# Side-chain substitutions in a nanobody modelled against a Dreissena polymorpha VWFA domain-containing protein

The target was a VWFA domain-containing protein from Dreissena polymorpha, possibly a single domain of it, with the sequence: MDLLVVTDLSASTTSAGLASVRTFLSEMVSRMSVNNRYTHVGNMAYARGVSTLMTLESGQFPDRVLRSLNSGFRISPFREVNTGFALHQACKVFTSYCRRHVEKRLLLITDEISSDTGLSRIQSEKLKAKGVRIIVIGSDVTEANQLASGPQYVFKINSYTNMPSLDAVLVAFK

The starting binder was a 114-residue nanobody (VHH), numbered sequentially along its chain: QVQLVESGGGLVQAGGSLRLSCAASGSISSIIRMGWYRQAPGKQRELVAAIFLSGYIKYADSVKGRFTLSRDNAKNTVYLQMNSLKPEDTAVYYCNVLSDDFYWGQGTQVTVSS

Structure prediction before any mutation:
Amino acid sequence: MDLLVVTDLSASTTSAGLASVRTFLSEMVSRMSVNNRYTHVGNMAYARGVSTLMTLESGQFPDRVLRSLNSGFRISPFREVNTGFALHQACKVFTSYCRRHVEKRLLLITDEISSDTGLSRIQSEKLKAKGVRIIVIGSDVTEANQLASGPQYVFKINSYTNMPSLDAVLVAFK
Amino acid sequence: QVQLVESGGGLVQAGGSLRLSCAASGSISSIIRMGWYRQAPGKQRELVAAIFLSGYIKYADSVKGRFTLSRDNAKNTVYLQMNSLKPEDTAVYYCNVLSDDFYWGQGTQVTVSS
């Protein structure tokens, strides 16, 4: 599969929360078959803007993916949570920078409601129309249900310090 | 910011055992994963075994059942018990720590003679 991880690292993110998400994602990637044939993992962080920390193409190398989850994975000085803008950038990835005949997955991780809710809904529907399965780890259940590809792809959290069961999330990728 | 001290490599006959150790110091509160990579001549570096903060342990398929990774949290030390060693296990073994970046030991040679 082509998996794009999209993580909200807005200014409200705590150091403990960042560490918890790093640990969760690092173990998740390590339990996957990341190589040139099977899983490619891209990595984006966002707040007001979007940073691409790992492309899907380079995301065939598991050590590079792991490095991107730790170096450059930093709390933004901006409070805005522009999930819609991040999903817009993700649409570009799944249009032009992905493998054609593999399953497409997007993991959205956020502990706040989007600052750009209209755009987030529009871009999530465009991703779904491209065959991208959207999995949401989120704090706002109403928005998570709107963005995710179905209720089985919604994982509610209260904060980044209590991430969901990794086994449960891994089932969502199957 | 993480310093790694490795020990335990050497020459051993096939079927023998070695125990590698790696102690981490410095900025250790942010460590997510500790483990071992190896690189044989003419081959790419590969993961041998790693233990995550959760206690999850990943092994390379080639070493499952023969190698055991363990951690002493009080000493921030990992141990790789290598049993039933084969000539194919001959490599430089690198301690590795994942925190804010990858940190590497100097490497220790393991040579398994037939």

The site comprised two helical stretches of the target, one bearing Ala19, Arg22, Thr23, Ser26, Glu27, Ser30 and Arg31, the other Asp63, Leu66, Arg67, Asn70 and Ser71, together with the loop residue Met32. The binder's CDR1 and CDR2 faced the first stretch, while CDR3 and the framework residue Tyr37 faced the second. All structures and outcomes were computed, and none was confirmed by experiment. Each candidate was made from the best design so far, called the working design, and compared with it.

## 1. Candidate L53P

Relative to the starting design, L53P in CDR2 was predicted to favor complex formation strongly. The binder's Leu53 had only grazed the target's Thr23, whereas proline rested against it. The compact ring may have fitted the helix surface better, and its restricted backbone may have steadied the loop. This candidate became the working design.

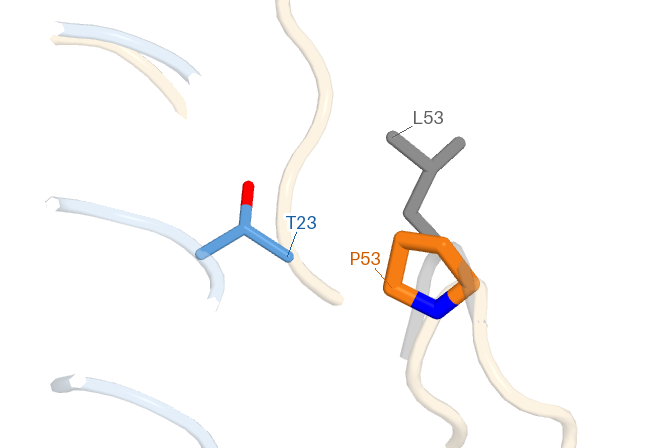
L53P beside the target's Thr23, with the old side chain in gray, the new one in orange and the target in blue. In every panel, a dashed line is a polar contact in that particular model; the description keeps to bonds found in a majority of the models.

## 2. Candidate Y56R with D100I

After Y56R in CDR2 and D100I in CDR3, the binder showed a large predicted loss in affinity. Tyr56 had lain against the target's Glu27 and Arg31, while Asp100 had only brushed the target's Asn70 and Ser71. The candidate could not be placed reliably and was discarded. Arginine might have complemented Glu27, but it also replaced a flat ring with a positive charge near Arg31; neither substitution was tested alone.

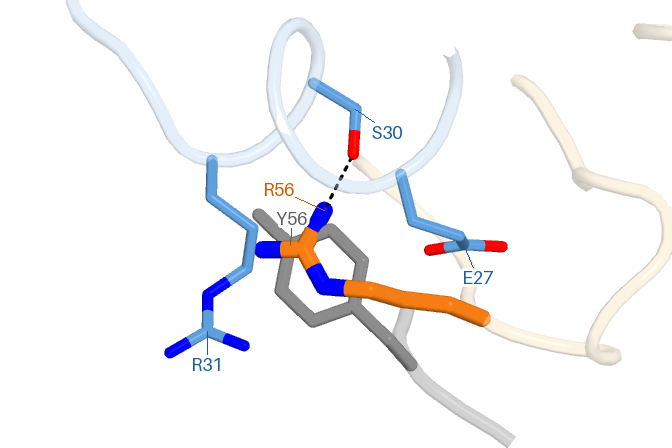
Y56R with the target's Glu27, Ser30 and Arg31.

## 3. Candidate L98V with D100A

When L98V and D100A were introduced into CDR3, the modelled complex was much weaker. Leu98 had been seated against the target's Leu66, which the shorter valine scarcely reached, and Ala100 kept only a marginal contact with the target's Asn70. The salt bridge from the binder's Asp101 to the target's Arg67 also disappeared, suggesting that the trimmed loop sat differently. The pair was not retained.

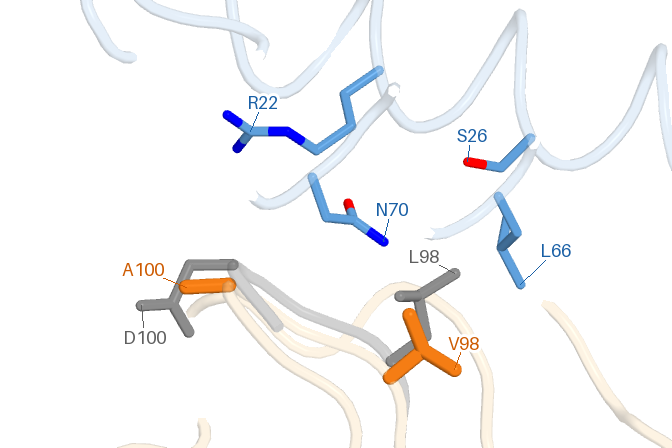
L98V and D100A with the target's Arg22, Ser26, Leu66 and Asn70.

## 4. Candidate F102L

F102L in CDR3 was predicted to disfavor complex formation strongly. The Phe102 ring had covered the target's Asp63, Leu66 and Arg67, and with leucine no dependable arrangement emerged. Hydrophobicity alone thus seemed insufficient, perhaps because a broad ring could span both Leu66 and the aliphatic part of Arg67. Phenylalanine was kept.

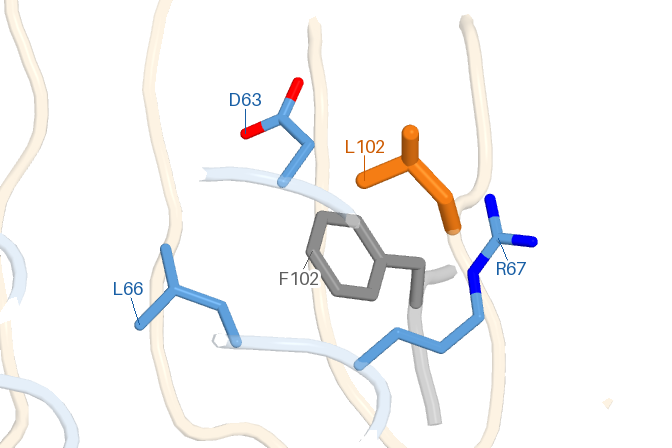
F102L with the target's Asp63, Leu66 and Arg67.

## 5. Candidate F52M

F52M in CDR2 brought a large loss in computed affinity. Phe52 had lain along the target's Ser26, Glu27 and Ser30, but the methionine variant had no well-defined position on the target. A flexible chain was probably a poor substitute for a rigid, flat ring over these mostly small side chains. The working design stood.

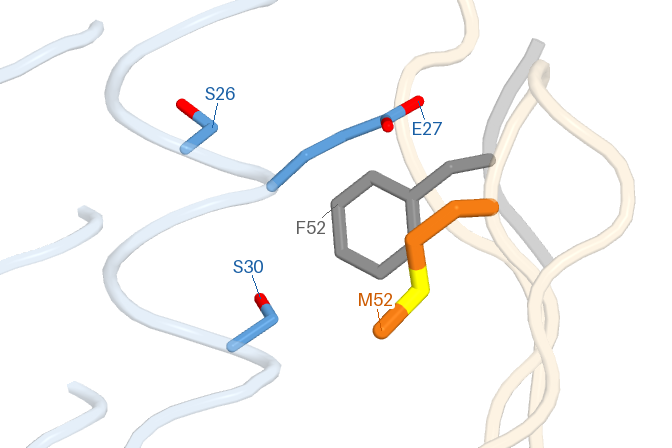
F52M with the target's Ser26, Glu27 and Ser30.

## 6. Candidate K58R

With K58R in CDR2, the predicted complex was much weaker. Lys58 had leaned against the target's Ser30 and hydrogen-bonded to its backbone, whereas the arginine variant could not be docked with certainty. Since the charge was conserved, the bulk or bonding geometry of the guanidinium group was the likelier difficulty. Lysine remained.

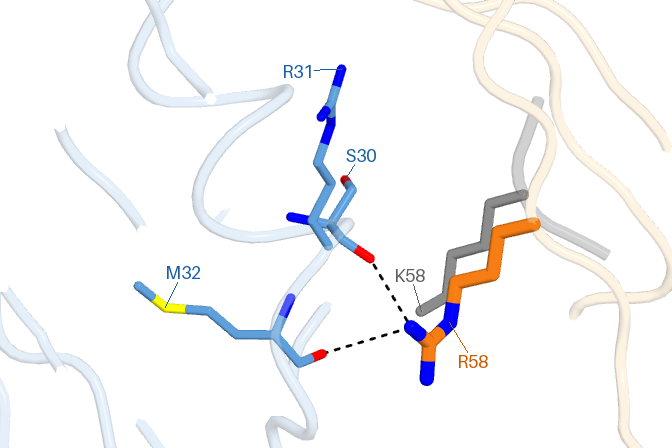
K58R with the target's Ser30, Arg31 and Met32.

## 7. Candidate F52W with S54A

Together, F52W and S54A in CDR2 were computed to disfavor complex formation markedly. The first enlarged the ring lying over the target's Ser26, Glu27 and Ser30, and the second removed the hydroxyl that had hydrogen-bonded to Glu27. The resulting orientation was too uncertain to interpret. Crowding, the missing bond or both could have been responsible, and the candidate was dropped.

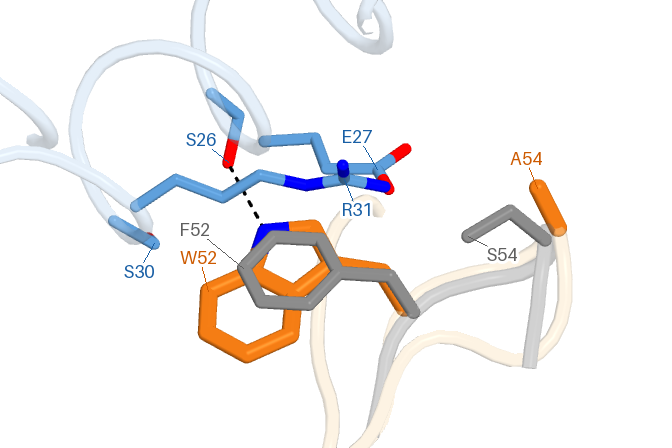
F52W and S54A with the target's Ser26, Glu27, Ser30 and Arg31.

## 8. Candidate Y56W with S99K

After Y56W in CDR2 and S99K in CDR3, the binder showed a predicted gain in affinity. Tryptophan kept the tyrosine's contacts with the target's Glu27 and Arg31 and extended them to the target's Ser30. Lys99, like the serine before it, only skimmed the target's Asn70. The broader ring offered the more visible explanation, although its effect was not isolated. Both substitutions entered the working design.

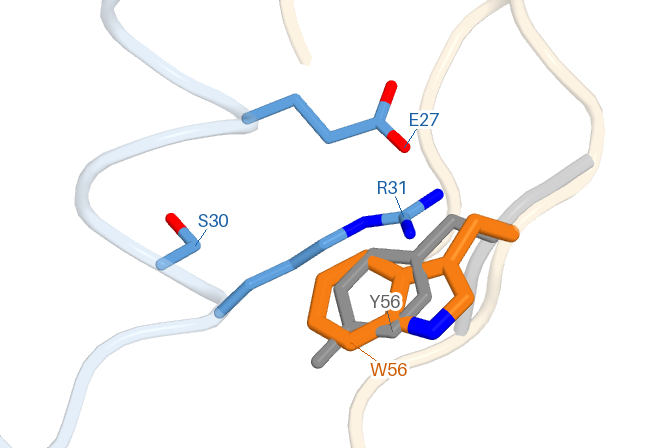
Y56W with the target's Glu27, Ser30 and Arg31.

## 9. Candidate D100Q with F102P

When D100Q and F102P were introduced into CDR3, the modelled complex was far weaker. Gln100 reached the target's Arg22 and, like Asp100 in the working design, formed a backbone hydrogen bond to the target's Ser71. Pro102, however, held none of phenylalanine's contacts with the target's Asp63, Leu66 and Arg67. The binder's Tyr37 also lost its bond to Asp63, its Leu98 left Leu66, and its Lys58 no longer leaned on the target's Ser30. As with F102L, removal of the ring was a plausible cause, and the pair was discarded.

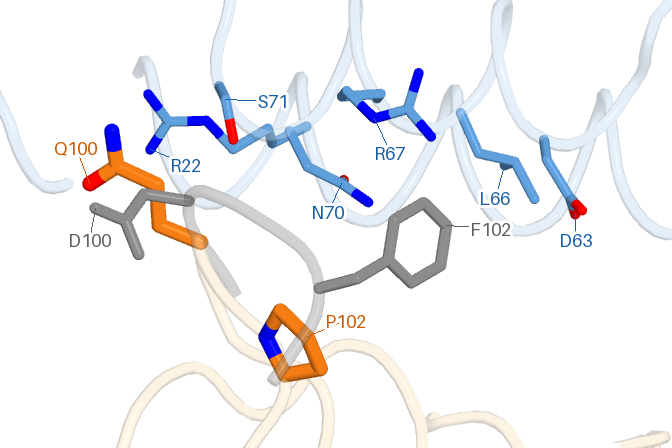
D100Q and F102P with the target's Arg22, Asp63, Leu66, Arg67, Asn70 and Ser71.

## 10. Candidate S54D

S54D in CDR2 was predicted to disfavor complex formation strongly. Ser54 had donated a hydrogen bond to the target's Glu27, and the aspartate variant yielded no trustworthy structure of the complex. A carboxylate would normally be unable to donate that bond and would be expected to repel the glutamate. Serine was retained.

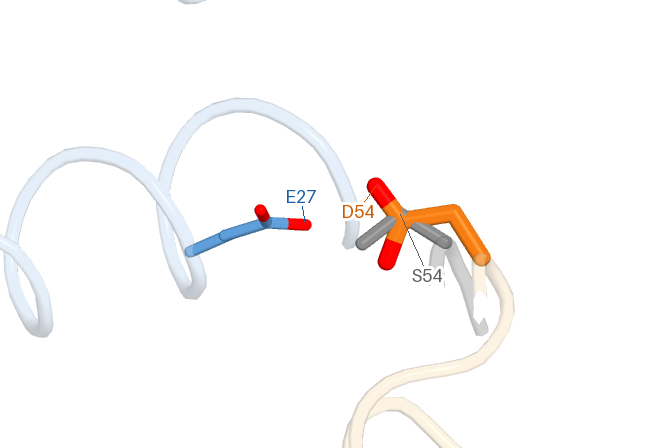
S54D laid onto the earlier design's pose, with the target's Glu27.

## 11. Candidate F52E

After F52E, the binder suffered a large loss in computed affinity. Phe52 had rested on the target's Glu27 and Ser30, but with glutamate the binder's placement was unresolved. The substitution removed the ring, as F52M had, and probably added repulsion from Glu27. It was not carried forward.

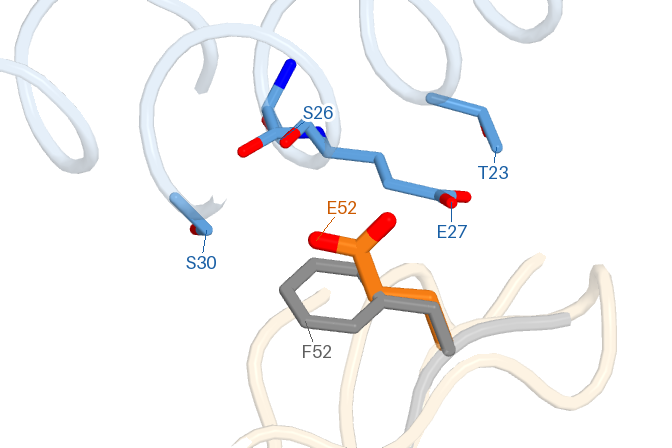
F52E laid onto the earlier design's pose, with the target's Thr23, Ser26, Glu27 and Ser30.

## 12. Candidate F52H with D100Y

With F52H and D100Y, the predicted complex was weaker. His52 preserved the ring contacts with the target's Glu27 and Ser30 and added a hydrogen bond to Ser30, although the binder's Lys58 ceased to lie against that serine. Tyr100 kept the backbone bond to the target's Ser71 and reached the target's Arg22. The loss was milder than with other replacements of Phe52, consistent with a preference for a ring of about that size, but the new contacts brought no net benefit. Neither substitution was kept.

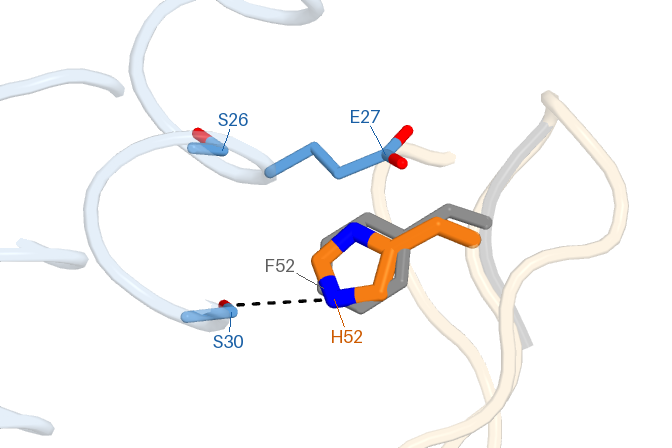
F52H with the target's Ser26, Glu27 and Ser30.

## 13. Candidate S30K with L98V

S30K in CDR1 and L98V in CDR3 were together predicted to disfavor complex formation strongly. The binder's Ser30 had made no stable contact, and lysine only grazed the target's Ser15 and Ala19. Val98 still met the target's Asn70 but lost Leu66, and the binder's Lys58 no longer rested on the target's Ser30. Both candidates containing Val98 had thus fared poorly, suggesting that leucine's reach mattered, though valine was never tested alone. The working design was unchanged.

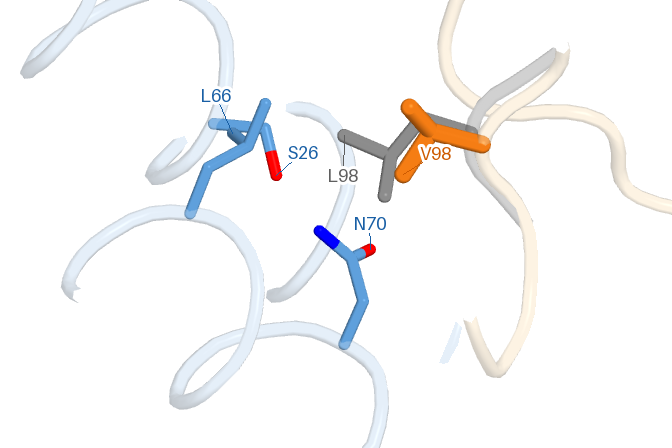
L98V with the target's Ser26, Leu66 and Asn70.

## 14. Candidate R33S with D100N

After R33S in CDR1 and D100N in CDR3, the binder showed a predicted loss in affinity. Arg33 had brushed the target's Leu66, whereas serine made no lasting contact. Asn100 preserved the bond to the target's Ser71, which joined the two backbones and needed no particular side chain. These small differences did not readily explain the loss, and the candidate was set aside.

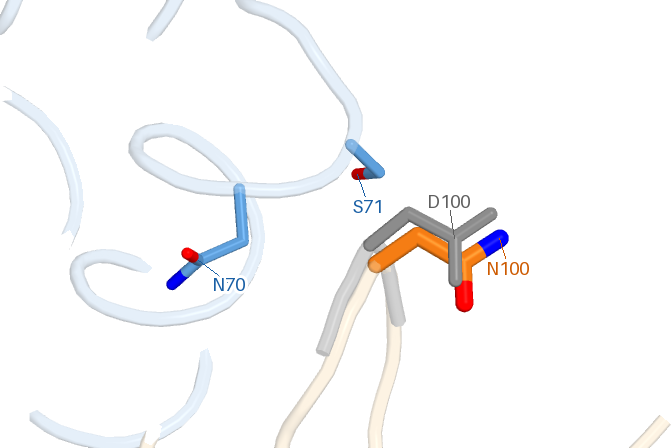
D100N with the target's Asn70 and Ser71.

## 15. Candidate W56F with D101Y

When W56F in CDR2 and D101Y in CDR3 were introduced, the computed complex was much weaker. Phe56 still covered the target's Glu27, Ser30 and Arg31; nearby, the binder's Phe52 gained contact with the target's Ser26, while its Lys58 stopped leaning on Ser30. Tyr101 gave up aspartate's salt bridge to the target's Arg67 and formed nothing stable in its place. The lost charge pair was the likelier cause, although the smaller ring at position 56 may have contributed. Both were discarded.

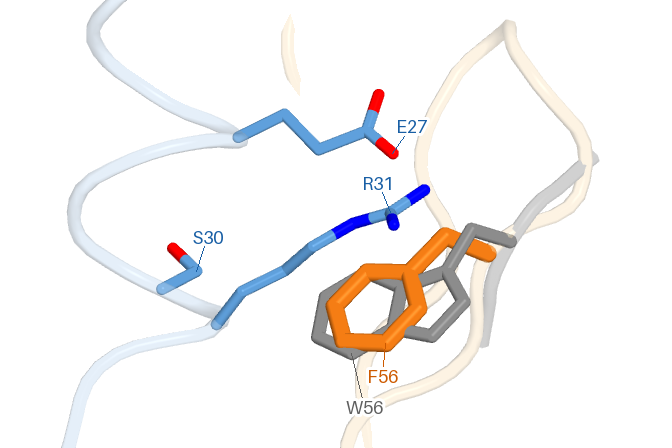
W56F with the target's Glu27, Ser30 and Arg31.

## 16. Candidate I32V with D100N

Relative to the working design, I32V in CDR1 with D100N in CDR3 was predicted to favor complex formation. Ile32 had pressed against the target's Arg22 and Thr23, whereas valine touched these residues, and the target's Ser26 and Asn70, only lightly. Asn100 again kept the backbone bond to the target's Ser71. The contacts did not account for the gain, though a smaller side chain may have let the binder settle more easily. Because D100N had also appeared in a less favorable candidate, its own contribution remained unclear. Both substitutions were carried forward.

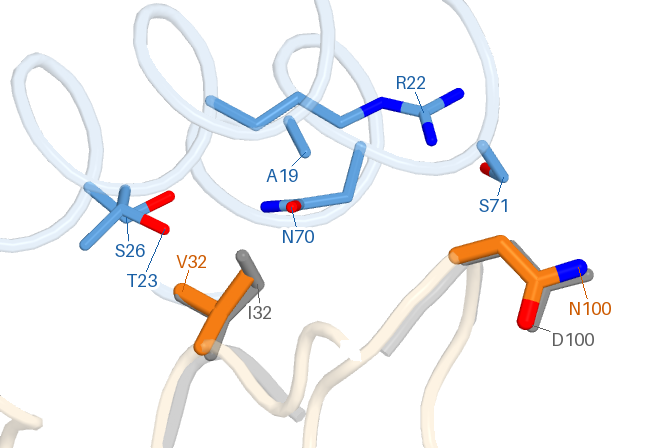
I32V and D100N with the target's Ala19, Arg22, Thr23, Ser26, Asn70 and Ser71.

## 17. Candidate R33Q with L98P

R33Q in CDR1 and L98P in CDR3 produced a large predicted loss in affinity. Arg33 had been at the fringe of the target's Leu66, and Leu98 had lain against the target's Leu66 and Asn70. No reliable complex was obtained. Proline shortened that side chain and may have distorted CDR3, but both replacements of Arg33 had accompanied losses, so the cause could not be assigned. The pair was not retained.

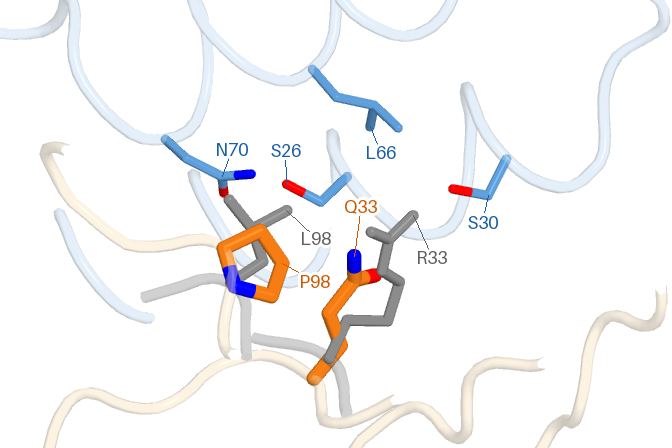
L98P and R33Q with the target's Ser26, Ser30, Leu66 and Asn70.

## Final design and the preferences of the site

The best design was candidate 16, which carried I32V, L53P, Y56W, S99K and D100N. Its interface was modelled with confidence, and it was predicted to bind far better than the starting design.

Its sequence was: QVQLVESGGGLVQAGGSLRLSCAASGSISSIVRMGWYRQAPGKQRELVAAIFPSGWIKYADSVKGRFTLSRDNAKNTVYLQMNSLKPEDTAVYYCNVLKNDFYWGQGTQVTVSS

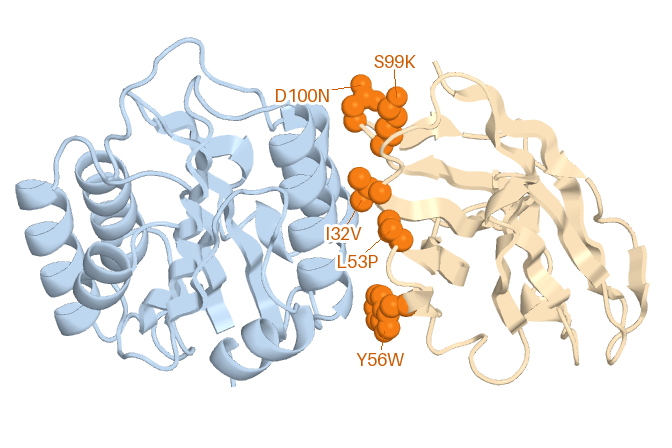
The whole final complex, with the target in pale blue, the binder in pale orange and the side chains that differ from the start as orange spheres.

Along the first helical stretch, the predictions favored rings from the binder: phenylalanine at position 52 over the target's Ser26, Glu27 and Ser30, proline at 53 against Thr23, and tryptophan at 56 across Glu27, Ser30 and Arg31, the last gained alongside Lys99. They also favored a small hydrogen-bond donor at 54 for the target's Glu27, and lysine at 58 for the backbone of its Ser30.

Along the second stretch, they favored phenylalanine at binder position 102 over the target's Asp63, Leu66 and Arg67, a full-length leucine at 98 against Leu66 and Asn70, and an acidic side chain at 101 paired with Arg67. The binder's Tyr37, bonded to the target's Asp63, was never varied. Position 100 held the target's Ser71 through its backbone with several different side chains, and asparagine there was favored in combination with Val32.

The predictions argued against acidic residues at binder positions 52 and 54 near the target's Glu27, against removing the rings at 52 and 102, and against arginine at 58. Less conclusively, since these substitutions came only in pairs, they argued against shortening Leu98, replacing Arg33 or Asp101, and placing arginine at 56.